The target was SsrA-binding protein.

Target sequence: MKKLVNKNRRAFYDYEIGDRYEAGMSLFGSEIKSIREGRVTLRGSFISIQGGEAFWKSGLIQPWEHMKQGTGHEDRRDRKLLLHKKELKKIIKAMDERGATIVPLALVLVRGRAKLQIAIAKGKKQYDKRHDLKEKDVKRRELAGSIRL

Starting minibinder: SDLFNEDDPFSEEEYEEMLDKVYDILKEAYKKQGVSDKEFDKQFKEIYKVFLRLFKEDAKQLIDILEDFAAEGTEYASVFEQLINVLKDFLDLN

Predicted starting complex, target first:
Amino acid sequence: MKKLVNKNRRAFYDYEIGDRYEAGMSLFGSEIKSIREGRVTLRGSFISIQGGEAFWKSGLIQPWEHMKQGTGHEDRRDRKLLLHKKELKKIIKAMDERGATIVPLALVLVRGRAKLQIAIAKGKKQYDKRHDLKEKDVKRRELAGSIRL
Amino acid sequence: SDLFNEDDPFSEEEYEEMLDKVYDILKEAYKKQGVSDKEFDKQFKEIYKVFLRLFKEDAKQLIDILEDFAAEGTEYASVFEQLINVLKDFLDLN
């Protein structure tokens, strides 16, 4: 049973989402506690490959309020992702050969363990979506016909 | 359930929450036109289908269309601005 902790809704606006993966994470005990309380923000974070390994960068896990001062964790530290070797190879290949980026989509709890759902993604072409006047005109007429103000 | 939702980034519950806000905004606008709640609920069934489909197809384009409606400068510009804000909040754009 999966419990959704946080969803990166902005990613679905900014990117064409491709293949998805669910990664484990190397986390501190204080981070796991904060995640269980929902103290996580995915927006603005990303995945990086460093030395053949995947890292979740700039992800926010807020300090857990019951820790002693200075004994918690850095809130936006890099966190190593735990992926199957075959999955990591596909991700690296997509980044190298297709210029894809890897984005976090959601953080979930699976049987009490934190997992990061990530995807191979490509930025949307702005002018193809905004300047297709024929497609927009059809949709505009449909919406105007339904919302009759 | 998360069955076969790999192509749809949002759950049914998330869409219902967004569309409840759309409902409230449009209900108030239609009420000012003298449309009964019963008649609005009937019309909203079609609005729900079109709005959700257009959002799923291209949320960015849907926002652009709503911006065009707001820019027409009618007495309903505020209604379309509120709808835009609902979508932007839902997508974390604000």

All structures and binding outcomes here were computed predictions, with no measurements behind them.

The first trial was D58N+A59V. The binder's loop residue Asp58 grazed target Lys139, while Ala59 in helix 3 had no steady partner. The model said the pair strengthened the interface, so both were kept. Asn58 still only grazed the lysine, but Val59 rested against target Tyr13. That added hydrophobic contact may explain the gain, though neither substitution was tried alone.

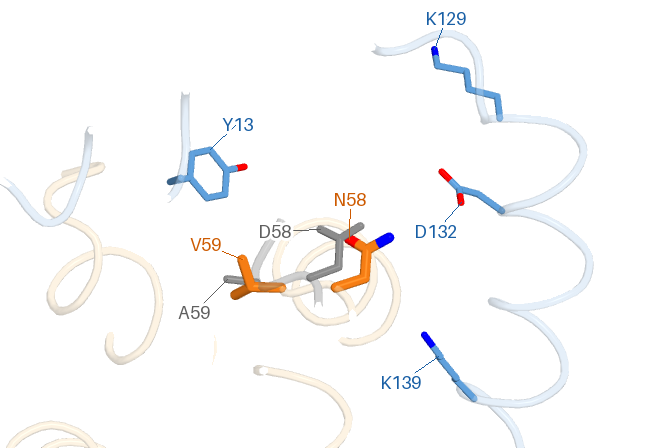
D58N+A59V near target Tyr13 and Lys139, with old side chains gray, new ones orange and target residues blue. Here and below, any dashes link polar atoms that lie close in one sampled model; the description keeps to bonds found in a majority of the models.

Next came P9F+E12K+D92G. In the binder's loops, Pro9 touched target Phe12 and made a backbone hydrogen bond to Lys7, while Asp92 hydrogen-bonded to target Arg9 and Arg43. Glu12 in helix 1 had no steady contact. As a variant of the best design so far, this was predicted to be a far stronger binder, and all three were carried forward. Phe9 kept the backbone bond and nestled among target Lys7, Arg9, Phe12, Ile17 and Leu105. Lys12 and Gly92 made little or no contact, so the ring filling this patch was a plausible, unproven cause.

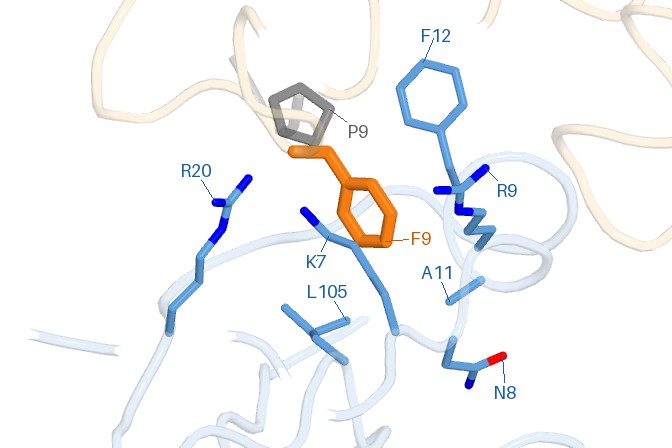
P9F among target Lys7, Arg9, Phe12 and Leu105.

A29L+F55A+L66I changed residues in binder helices 1, 2 and 3 that touched target Leu149, Phe12 and Leu143, respectively. In terms of predicted binding, it was inferior to the best design so far and was dropped. Leu29 and Ile66 kept their partners, but Ala55 hardly reached target Phe12, suggesting that the lost aromatic contact mattered.

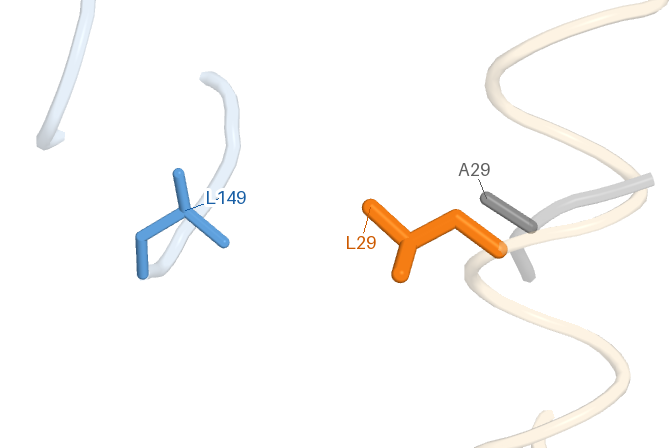
A29L beside target Leu149.

L66N+D68R altered helix 3, where Leu66 lay against target Leu143 and Asp68 formed salt bridges with target Lys136 and Arg140. So here was the deal: the variant bound far worse in the model and was discarded. Asn66 largely lost the leucine contact, and Arg68 paired with target Asp137 but sat near Arg140. Poorer hydrophobic packing and charge repulsion probably outweighed the new salt bridge.

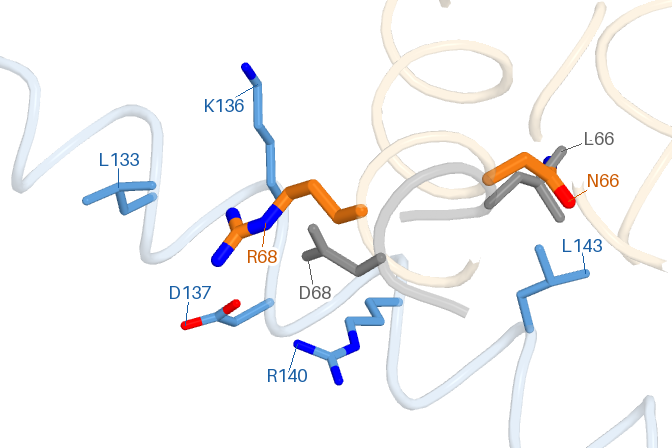
L66N+D68R with target Lys136, Asp137, Arg140 and Leu143.

Before F10L+Y30V+V59W, the binder's loop residue Phe10 contacted target Lys7, Arg9 and Phe12. Tyr30 in helix 1 touched target Leu149 and hydrogen-bonded to the Ile147 backbone, and Val59 met target Phe12 and Tyr13. The predicted binding outlook was strongly negative, and none was kept. Leu10 and Val30 made only glancing contacts, while Trp59 retained target Tyr13 but lost Phe12. Shrinking two aromatics likely loosened separate parts of the interface.

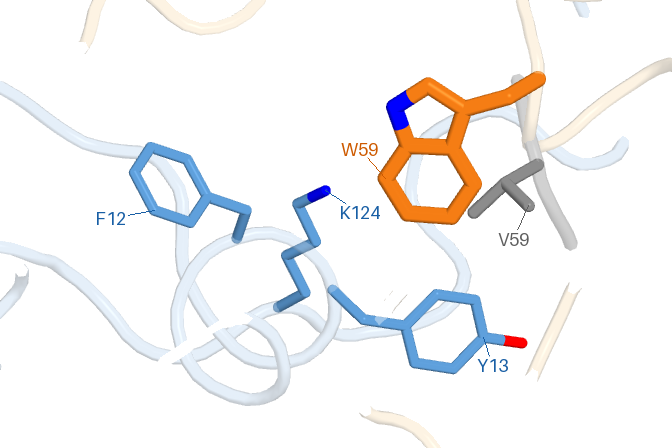
V59W near target Phe12, Tyr13 and Lys124.

L3F+F69L involved a binder loop leucine with no steady contact and Phe69 in helix 3, which covered target Arg140, Leu143 and Ala144. The pair was expected to leave the complex about as stable, and it was not adopted. Phe3 found no partner, Leu69 only brushed those three residues, and binder Asp68 lost its bridge to target Arg140. The contacts did not explain this tolerance.

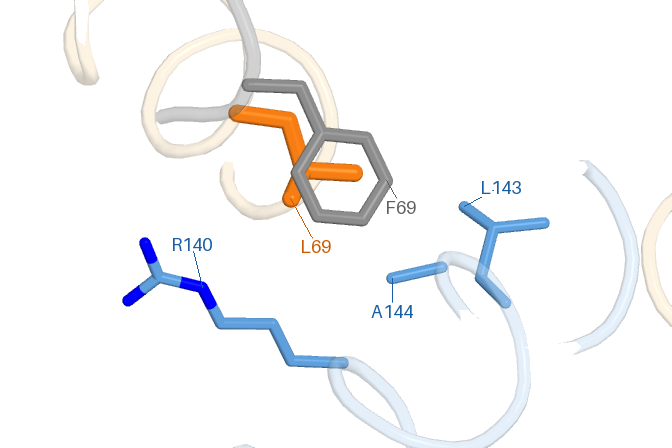
F69L facing target Arg140, Leu143 and Ala144.

E17R+K56G replaced helix 1's Glu17, salt-bridged to target Arg9, and helix 2's Lys56, which skimmed target Phe12. The model said interface strength stayed about the same, so the best design so far stood. Gly56 remained marginal, and binder positions 14 and 17 both lost their bridges to target Arg9, which were apparently dispensable here.

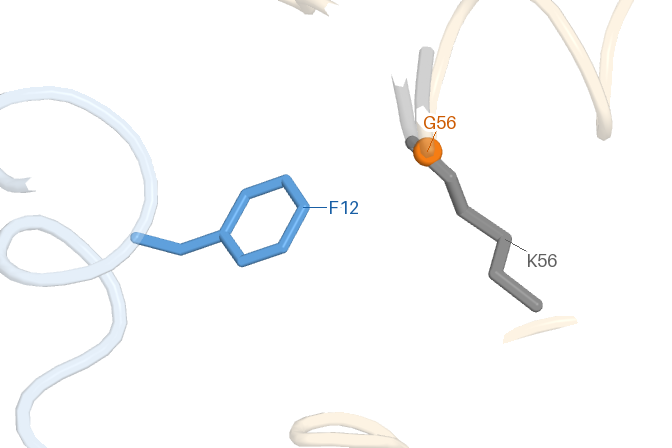
K56G beside target Phe12.

R53K+L93K changed Arg53 in helix 2, paired with target Glu142, and Leu93 in the binder's tail, which leaned on target Arg10 and Tyr13. This variant was predicted to be a far weaker binder and was set aside. Yet Lys53 kept the salt bridge, and Lys93 kept both contacts while adding a hydrogen bond to target Tyr13. The contacts offered no clear explanation, although partly burying a charge at position 93 could have been costly.

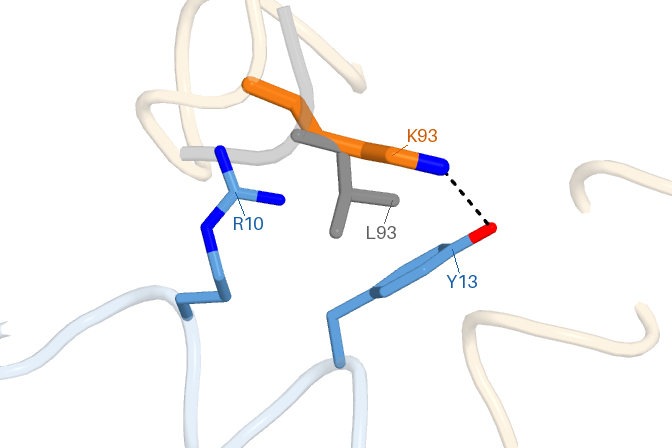
L93K with target Arg10 and Tyr13.

D8Y+F10E fell in the binder's N-terminal loop, where Asp8 grazed target Arg20 and Phe10 lay across target Lys7, Arg9 and Phe12. For modelled binding, it was far inferior to the best design so far and was rejected. Tyr8 engaged target Phe12, but Glu10 held only target Lys7, now with a salt bridge, and binder Phe9 lost its grip on that lysine. The new interactions apparently could not replace the original aromatic cluster.

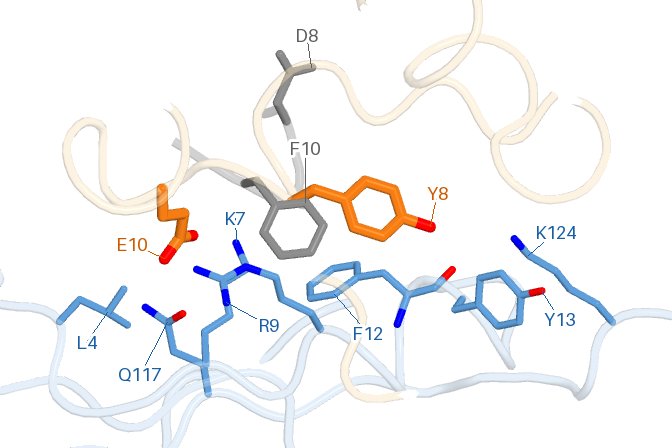
D8Y+F10E near target Lys7, Arg9 and Phe12.

D64S+F90Y replaced Asp64 in helix 3, salt-bridged to target Lys136, and Phe90 in helix 4, which rested on target Arg9. The upshot was about the same predicted binding, and neither was retained. Ser64 hydrogen-bonded to the same lysine, while Tyr90 stayed against the arginine and added a backbone hydrogen bond. Each seemed an adequate stand-in.

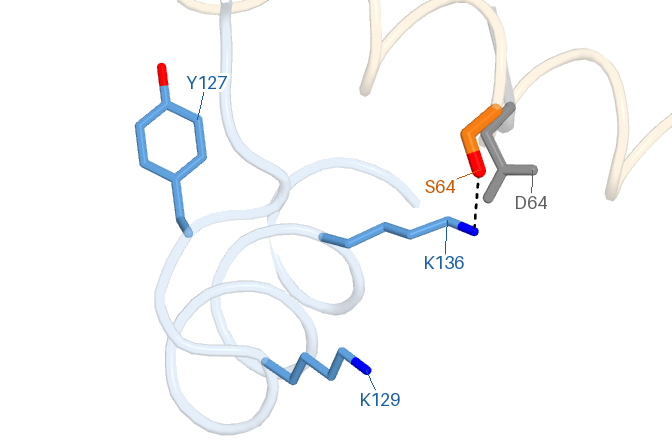
D64S near target Tyr127, Lys129 and Lys136.

E14Q+L54K+F69Y spanned three binder helices. Glu14 bridged target Lys7 and Arg9, Leu54 touched target Lys139 and Leu143, and Phe69 met target Arg140, Leu143 and Ala144. The computed binding outlook was strongly negative, and the set was dropped. The variant could not be placed reliably on the target, so its contacts were unknown. One suspect was Lys54, which would put a positive charge between a target lysine and leucine.

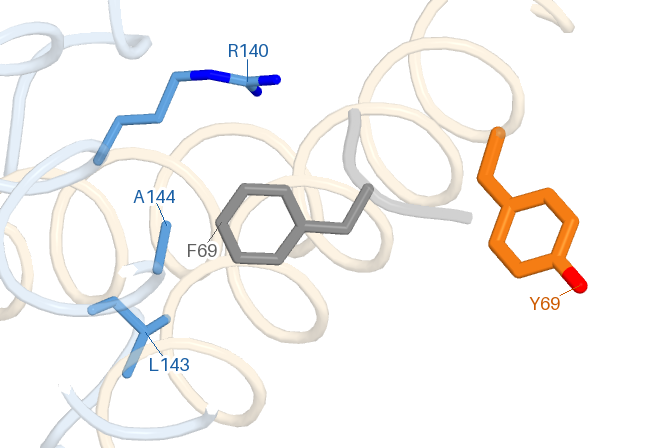
F69Y with target Arg140, Leu143 and Ala144, the variant overlaid on the earlier design's pose.

V59I+K60R+D68F lay entirely in helix 3. Val59 touched target Phe12 and Tyr13, Lys60 touched target Tyr13 and Lys124, and Asp68 bridged target Lys136 and Arg140. The combination was expected to weaken the complex and was not kept. Arg60 gained a hydrogen bond to the target's Tyr13 backbone, but Ile59 lost that tyrosine, and Phe68 merely lay against target Arg140. As with D68R, removing an acid from this basic patch may have hurt.

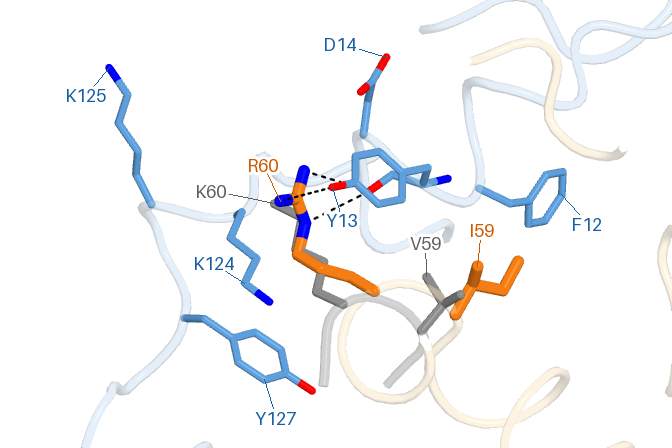
V59I+K60R near target Phe12, Tyr13 and Lys124.

I63L+L93Y changed helix 3's Ile63, which scarcely reached target Tyr13, and Leu93, in contact with target Arg10 and Tyr13. The model said it weakened the interface, so it was discarded. Leu63 now met the tyrosine and Tyr93 kept both partners, leaving the loss unexplained. Both variants replacing Leu93 fared worse, hinting that leucine fitted there better.

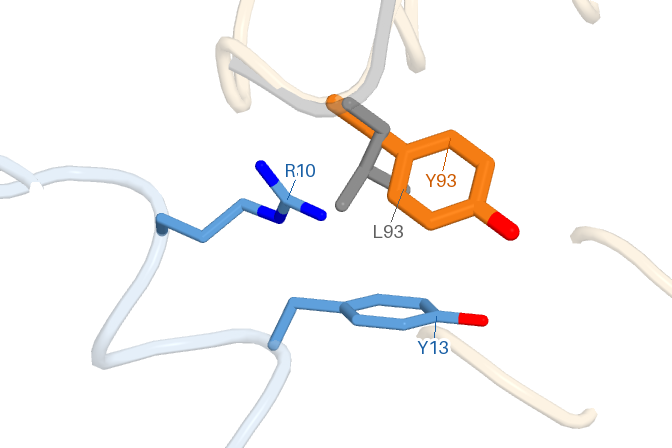
L93Y beside target Arg10 and Tyr13.

E14M+E72R replaced two binder acids: Glu14 in helix 1, paired with target Lys7 and Arg9, and Glu72 in helix 3, paired with target Arg140. Compared with the best design so far, it was a weaker predicted binder and was dropped. Met14 touched the same partners without salt bridges, Arg72 faced a like charge, and binder Phe9 lost packing against target Lys7 and Phe12. Poorer charge matching was a likely contributor.

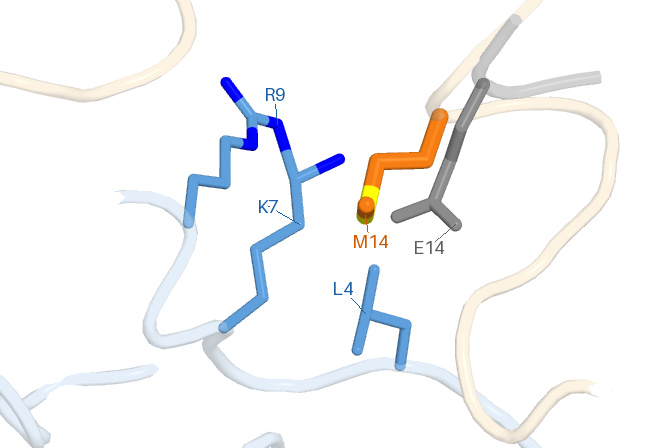
E14M with target Leu4, Lys7 and Arg9.

D64I+L91I changed Asp64, the partner of target Lys136, and Leu91 in helix 4, which touched target Phe12 and shared a backbone hydrogen bond with target Arg10. Here the variant was modelled to bind far worse and was rejected. Ile64 met the lysine without charge pairing, Ile91 shifted to target Tyr13 and lost the backbone bond, and binder Phe10 lost contacts too. Since the D64S variant had tolerated losing the salt bridge, these beta-branched side chains may have disturbed the local fit.

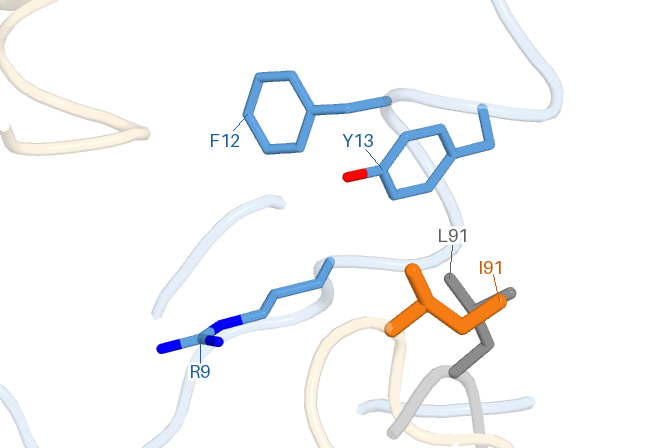
L91I near target Arg9, Phe12 and Tyr13.

E17G+F55W replaced Glu17, bridged to target Arg9, and Phe55, which lay against target Phe12. It was expected to weaken the complex and was not carried forward. Trp55 kept its partner, while Gly17 had none. The E17R variant had lost the same bridge without evident cost, so glycine destabilizing helix 1 or the bulk of tryptophan seemed likelier causes.

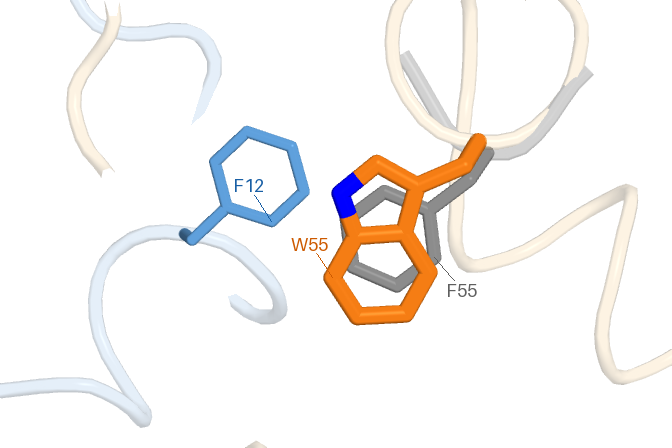
F55W beside target Phe12.

The overall best design was P9F+E12K+D58N+A59V+D92G, predicted to bind far better than the start, with a confidently modelled interface.

Final sequence: SDLFNEDDFFSKEEYEEMLDKVYDILKEAYKKQGVSDKEFDKQFKEIYKVFLRLFKENVKQLIDILEDFAAEGTEYASVFEQLINVLKDFLGLN

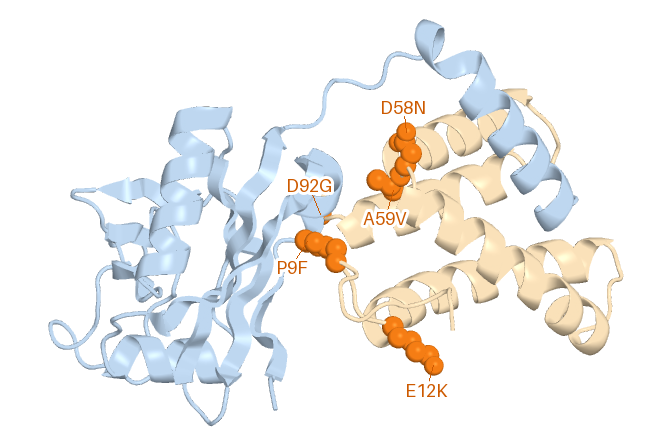
The final complex, with the target pale blue, the binder pale orange and side chains changed from the start as orange spheres.

The predictions favored a binder gripping two regions, although substitutions always came in groups, so individual roles remain inferences. Around target Lys7 to Tyr13, they favored phenylalanines at binder positions 9, 10 and 55, a compact valine at 59 and leucines at 91 and 93. Along the target's C-terminal helix and tail, they favored hydrophobic binder residues Leu54 and Leu66 against target Leu143, and the long reach of binder Tyr30 toward target Leu149. Acids at binder positions 14, 68 and 72 suited the neighboring lysines and arginines, while positions 17, 64, 69 and 90 each tolerated a replacement. The things to avoid were positive charges near target Arg140, polar side chains at the hydrophobic contacts, and smaller residues in place of the aromatics around target Phe12.